A helical surface crowded with glutamates and arginines poses a chemical problem: a binder must cover the nonpolar patches between the charges while leaving each charged group either a partner or access to water. The target here is a LysR family transcriptional regulator from Thermofilum pendens, and the binder is a nanobody. Every structure and outcome below is computed rather than measured.

Target: MSSGSGGGIPHAVKVKFKVWLEGENGALLGEGGVELLRAIQETGSLKEAAKRLNYSYSFAWRYLRKLENRLGFRLVRTLRGGKVGGAAELTDEALRLLEIYTLAEETVRRVVERINLAVAENSL

Starting nanobody: QVQLQESGGGLVQAGGSLRLSCVASGRISDGTIMVWFRQAPGKERKFVAAIGLFTKFYAESVKGRFTISRDNAKNTVHLQMNSLKPEDTAVYYCHSYNILTRKTYWGKGTQVTVSS

This is the structural model for those sequences.
């Protein structure tokens, strides 16, 4: 039997979440890194990806290098030319990490959505 | 826009096998993860297996019995189900998720019934 209303949480309250991949020595890849990798894959360029994310090219390059150092392998390879702002694509390892992250994120989102439905049904 | 259609369900005796197929109306890109879920009457949808370009995952309850595979030339994902048990009885849903756009799609489901 359904419970009555009353005593629930205001309609404006929702549960939110964050996901990151973590290794033996700490965080490896979170939302910020995933957004950079997605932008690189979509644009084919580190420079254009940086621009989309409102980063300077030098900051995006250093951020990417830091991620690669923490992971122990390359995430991006330069294609023909190899110039600053030249063509880039994700490595197979980066795509594998994106698959893992995305599956985890979708799984958590489904759980959080069910929680938020229950919160709404038992509103204050 | 992607539409997913499952097939291959039916009635089977315990210990038997079925092969489910999920055909996508649009191109399955390299960035698409395909997932099988199942839902028994009165229960929540549960994860069964997932396949990306580089990854495969299985629920513990189906490891060793079920095999997920994909045929990109035919825009099709398969779930080979062996050693079926009555507790595998459920509607099986095909689901897709794109790692770049984060768009998702669901199929309509196919019934699998395993009799003892």
């Amino acid at each position: 039997m359904s419970s009555g209303s009353g005593g629930g949480i205001p309609h404006a309250v929702k549960v939110k979440f964050k996901v990151w991949l973590e290794g033996e020595n700490g965080a490896l890849l979170g939302e910020g890194g995933v957004e950079l990798l997605r932008a690189i894959q979509e644009t084919g360029s580190l420079k254009e990806a940086a621009k989309r994310l409102n980063y300077s090219y030098s900051f995006a390059w250093r951020y990417l290098r830091k991620l690669e150092n923490r992971l122990g392998f390359r995430l991006v390879r330069t294609l023909r030319g190899g110039k600053v702002g030249g063509a880039a694509e994700l490595t197979d390892e980066a795509l594998r990490l994106l698959e893992i992250y995305t599956l985890a994120e979708e799984t958590v989102r489904r759980v959080v959505e069910r929680i938020n439905l229950a919160v709404a049904e038992n509103s204050l | 826009q992607v539409q997913l259609q499952e097939s291959g369900g039916g009635l089977v005796q315990a210990g038997g096998s079925l092969r489910l197929s999920c055909v996508a109306s649009g191109r399955i890109s390299d960035g698409t993860i395909m997932v099988w879920f199942r839902q028994a009457p009165g229960k929540e949808r549960k994860f069964v297996a997932a396949i990306g370009l580089f990854t495969k995952f299985y629920a513990e309850s189906v490891k060793g019995r079920f095999t997920i595979s994909r045929d990109n030339a035919k825009n099709t994902v398969h779930l080979q189900m062996n050693s079926l048990k009555p507790e595998d009885t459920a509607v099986y849903y095909c689901h897709s998720y794109n790692i770049l756009t984060r768009k998702t799609y669901w199929g309509k489901g196919t019934q699998v019934t395993v009799s003892s």

Residues are numbered sequentially along each chain, not by an antibody scheme. Each step makes swaps in the reference, the best design so far, and is compared with it.

## Step 1: G52T, Y97R, T101L

With G52T in CDR2 and Y97R and T101L in CDR3, computed binding goes down sharply. Originally, G52 and T101 only graze the target's E99 and E42, while Y97 rests on its T102 and E106 and hydrogen-bonds to R109. The variant cannot be placed reliably, so no swap can be singled out. The starting design remains the reference.

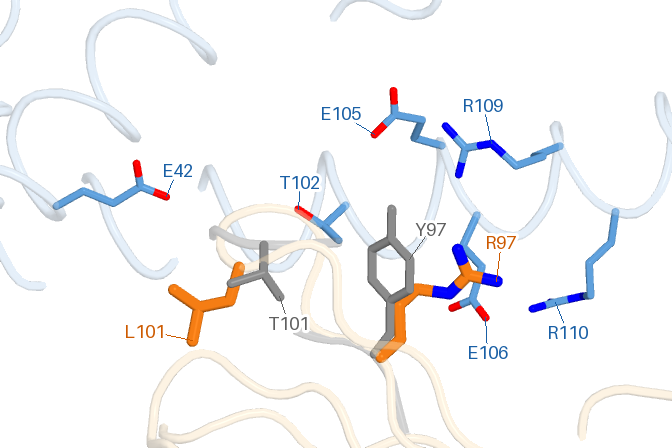
Y97R and T101L, overlaid on the earlier pose near target E42, T102, E106 and R109, with old side chains gray, new ones orange and target residues blue. Each close-up shows one of several predicted models, with close polar atoms joined by dashes; the text goes by what most predictions agree on, which may be fewer bonds.

## Step 2: D30K, L53K, T55L

Combining D30K in CDR1 with L53K and T55L in CDR2 increases predicted affinity. K30 reaches the target's L95, where D30 had no stable contact, and K53 adds a salt bridge to D92. L55 trades threonine's R96 contact and side-chain hydrogen bond to E99 for packing against E99 and I100. Positions 53 and 55 keep their backbone hydrogen bonds to E99. Better charge matching and nonpolar burial may together outweigh lost contacts with target T102 and L103. All three swaps carry forward.

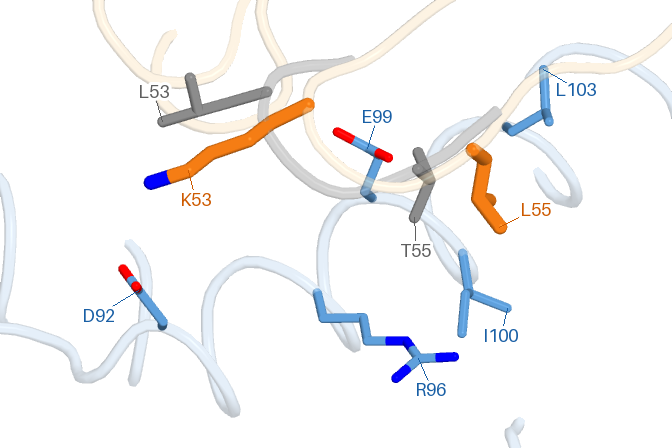
T55L and L53K beside target D92, R96, E99 and I100.

## Step 3: G31Y, F57V

G31Y in CDR1 and F57V in CDR2 bring a predicted gain. Neither old residue holds a steady contact in the reference. Y31 now hydrogen-bonds to the target's Q41 and lies against Q41 and L95, a mixed patch that suits a ring with a polar tip. V57 and the binder's A50 meet target L103, although K53's salt bridge lapses. Both swaps join the reference, with their separate contributions unknown.

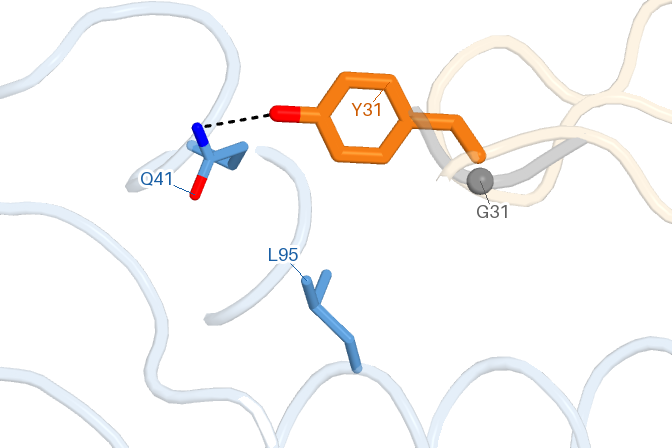
G31Y beside target Q41 and L95.

## Step 4: R102L

R102L in CDR3 leaves computed binding about level. Leucine keeps arginine's packing against the target's R38 and removes a close pairing of positive charges. That repulsion apparently costs little, and the reference keeps R102.

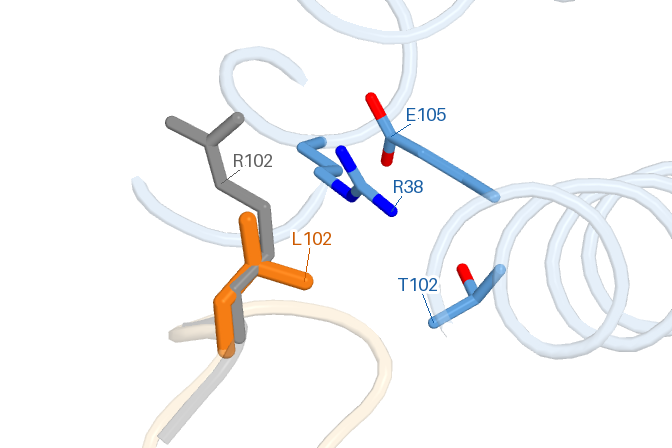
R102L near target R38, T102 and E105.

## Step 5: Y31I, A50P, R102H

Y31I, A50P and R102H, one in each CDR, produce a large predicted loss. I31 gives up the Q41 contacts and scarcely reaches the target's L95, while H102 only brushes R38 and E106. P50 still touches target L103, but the binder's L55 and I99 stop packing against E99. Lost tyrosine contacts or a backbone constrained by proline could be responsible. None of the swaps is kept.

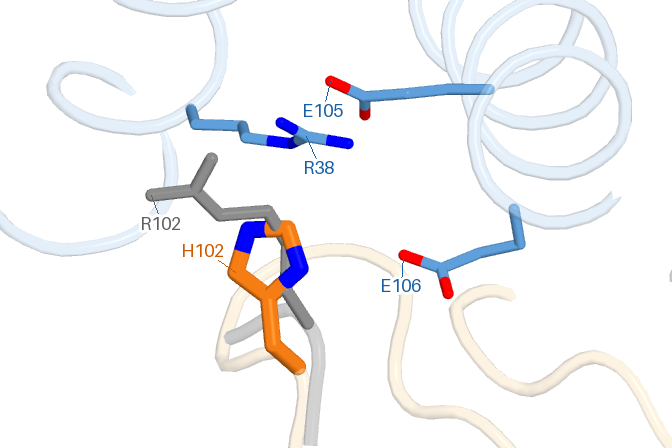
R102H near target R38, E105 and E106.

## Step 6: R102Q

Predicted affinity is essentially unchanged by R102Q. Glutamine preserves the packing on the target's R38 and replaces repulsion with a hydrogen bond, perhaps one that water supplies equally well. The reference stands.

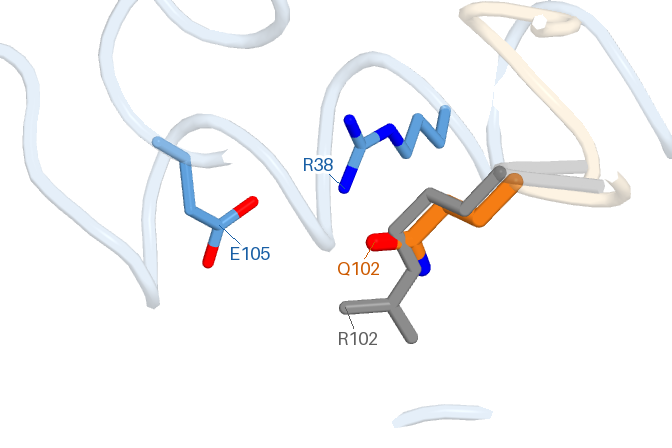
R102Q near target R38 and E105.

## Step 7: F54L

F54L in CDR2 makes the nanobody less likely to bind, by the model. F54 spans the target's D92, L95, R96 and E99. Leucine loses the packing against E99, and an added backbone hydrogen bond to R96 does not compensate. The broad ring probably covers this stretch of helix better, and F54 stays.

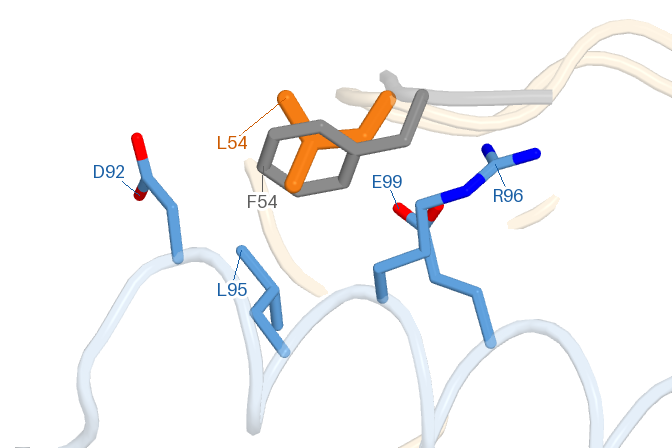
F54L against target D92, L95, R96 and E99.

## Step 8: L55V

With L55V in CDR2, computed binding holds steady. Valine retains the backbone hydrogen bond and packing at the target's E99 but falls short of I100, suggesting that this extra reach matters little. The reference keeps L55.

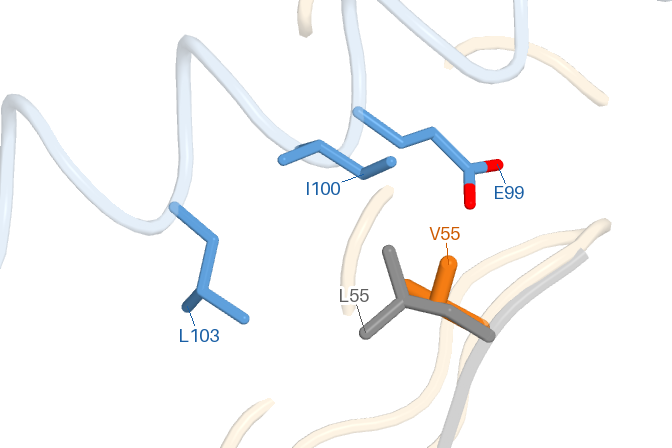
L55V near target E99, I100 and L103.

## Step 9: K53V, T104R

K53V in CDR2 and T104R in CDR3 yield no clear predicted change. V53 makes the same backbone hydrogen bond to the target's E99 as lysine. R104 forms a salt bridge with E106, which threonine only skimmed, but also approaches the positive R109. Attraction and repulsion may cancel, and neither swap is adopted.

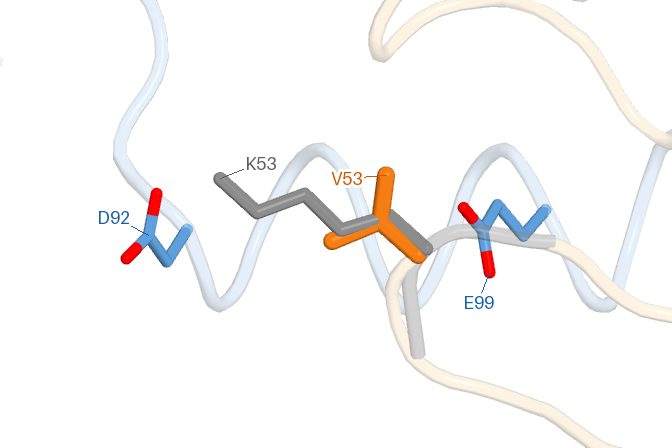
K53V near target D92 and E99.

## Step 10: K53N, L100Y

Predicted affinity decreases with K53N in CDR2 and L100Y in CDR3. N53 preserves the backbone bond to the target's E99. Y100 keeps leucine's contacts with R38 and Q41 but loses E42. The ring may fit poorly here, though its effect is not isolated. The reference is unchanged.

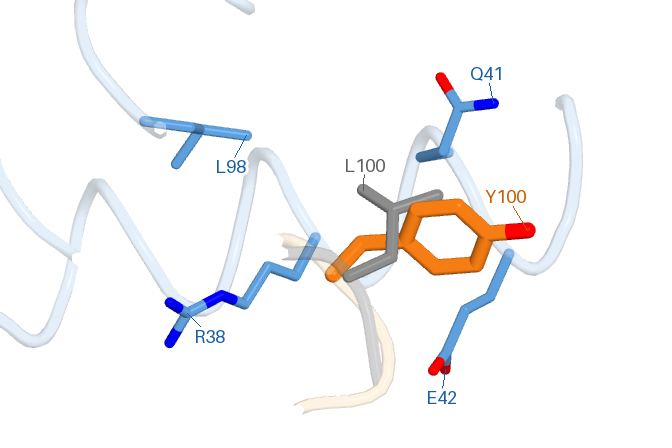
L100Y near target R38, Q41 and E42.

## Step 11: A50S, F54L, I99V

A50S and F54L in CDR2, with I99V in CDR3, give a predicted loss. V99 reproduces isoleucine's backbone hydrogen bond to the target's R38 and its packing on L98, E99 and T102. The polar S50 largely withdraws from L103, and L54 again loses packing on E99. Since F54L is unfavorable alone, it may account for the result. All three are dropped.

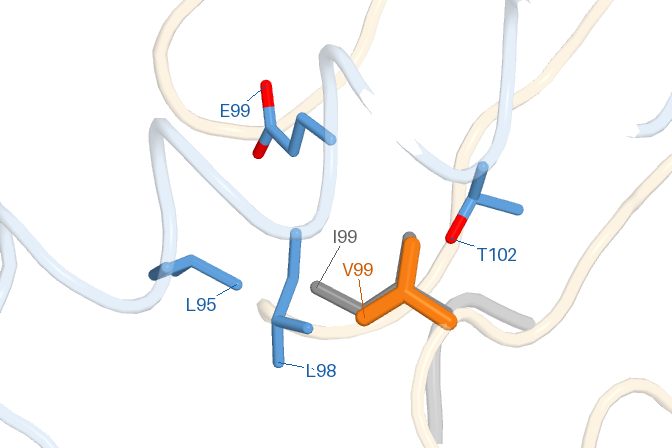
I99V against target L95, L98, E99 and T102.

## Step 12: F54V

F54V sends computed binding down steeply. Valine still touches the target's D92 and R96 and keeps the backbone bond to E99, but its side chain no longer covers L95 or E99. The binder's V57 also leaves target L103. This fits a need for more side-chain surface at position 54, so phenylalanine remains.

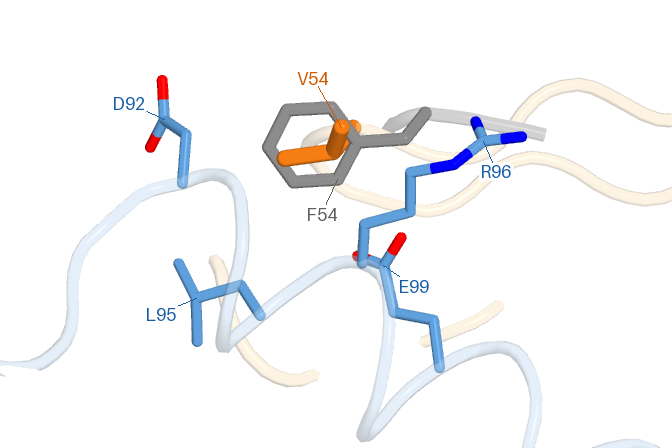
F54V near target D92, L95, R96 and E99.

## Step 13: Y97E, R102Y

Y97E and R102Y in CDR3 leave the design much less likely to bind, by the model. Y102 packs on the target's R38 and hydrogen-bonds to it, much as glutamine did. E97 keeps contact with target T102 but replaces the ring's packing on E106 with a nearby negative charge. That repulsion is the likelier cause, though it is not tested alone. Neither swap is retained.

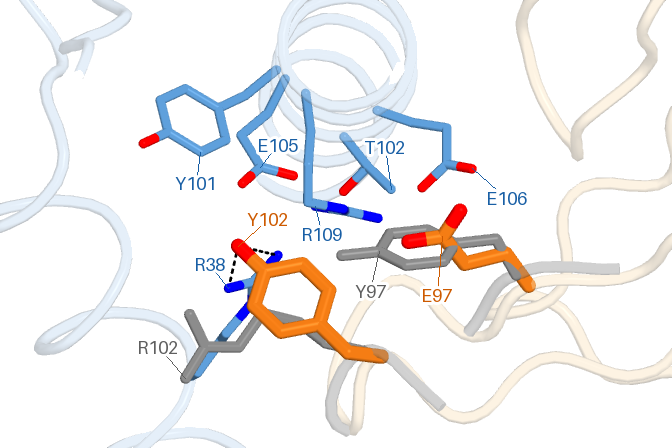
R102Y and Y97E near target R38, T102, E106 and R109.

## Step 14: K53R, F54I, Y97W

For K53R and F54I in CDR2 with Y97W in CDR3, predicted affinity decreases. R53 forms a salt bridge to the target's D92, and W97 adds L103 to tyrosine's contacts as the binder's A50 loses it. I54, like valine, no longer packs on L95 or E99, which plausibly outweighs the additions. The reference stays as it is.

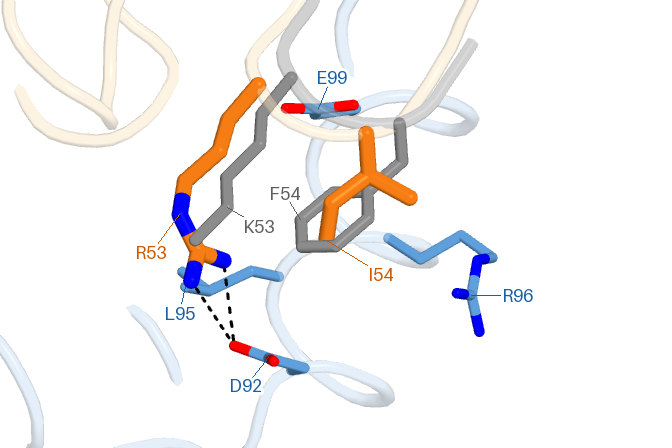
F54I and K53R near target D92, L95, R96 and E99.

## Step 15: F54Y

F54Y is roughly neutral for computed binding. Tyrosine keeps all of phenylalanine's contacts and adds a hydrogen bond to the target's D92. The ring appears to matter more than the hydroxyl, and F54 is retained.

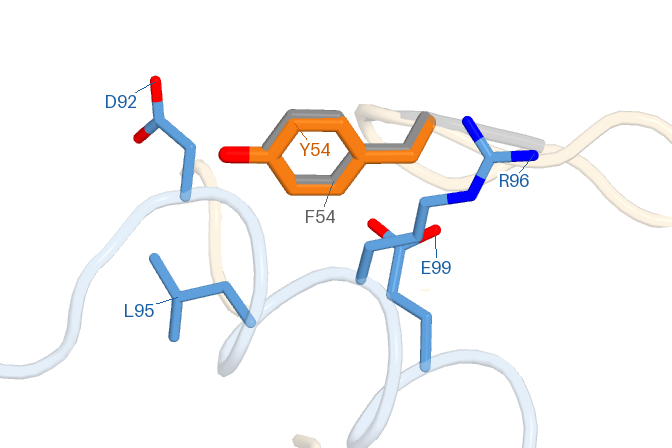
F54Y against target D92, L95, R96 and E99.

## Step 16: L100I

With L100I in CDR3, computed binding goes up. Isoleucine keeps leucine's contacts with the target's Q41 and E42 but leaves R38, while the neighboring I99 gains target L95. Branching nearer the backbone may seat the loop better. K53's salt bridge to D92 also returns, but it does so in neutral and unfavorable variants too, making it a weak explanation. The swap is kept.

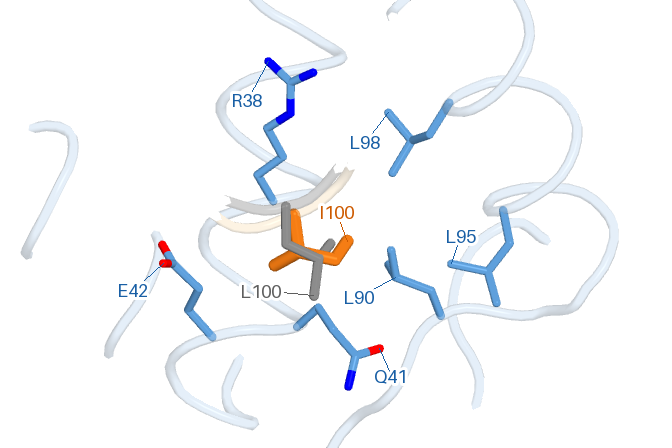
L100I near target R38, Q41, E42 and L95.

## What the predictions favor

The best design carries D30K, G31Y, L53K, T55L, F57V and L100I. Its interface is modelled with confidence, and its predicted binding is far above that of the start.

Final nanobody: QVQLQESGGGLVQAGGSLRLSCVASGRISKYTIMVWFRQAPGKERKFVAAIGKFLKVYAESVKGRFTISRDNAKNTVHLQMNSLKPEDTAVYYCHSYNIITRKTYWGKGTQVTVSS

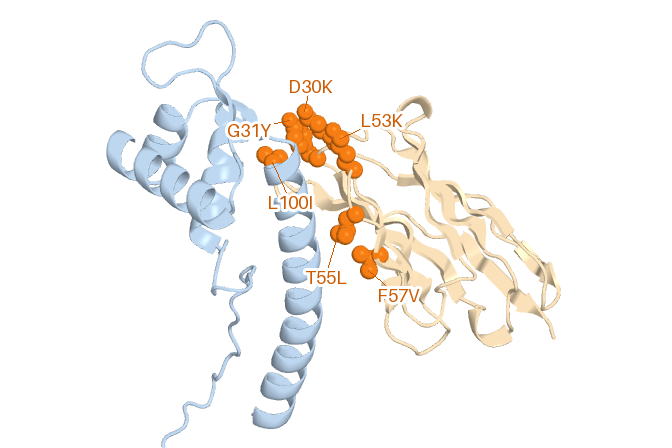
The final complex, with the target pale blue, the binder pale orange and side chains that differ from the start as orange spheres.

The predictions favor a binder centered on the target's L95 and E99. The CDR2 backbone at positions 53 to 55 hydrogen-bonds to E99, and the clearest side-chain preference is phenylalanine or tyrosine at 54, lying across D92 to E99. The favored design also places Y31 over Q41 and L95, I99 against the helix from L95 to T102, I100 against Q41 and E42, and compact nonpolar residues at binder positions 50, 55 and 57 on L103. Its Y97 covers E106, and the untested framework residues F37 and E44 meet target R110 and R114.

Binder positions 53 and 102 appear more tolerant, and an extra hydrogen bond or salt bridge does not reliably improve predicted binding. The model disfavors aliphatic replacements at 54, especially valine. On the weaker evidence of combined swaps, it also argues against a charge at 97, tyrosine at 100, and giving up Y31 or A50.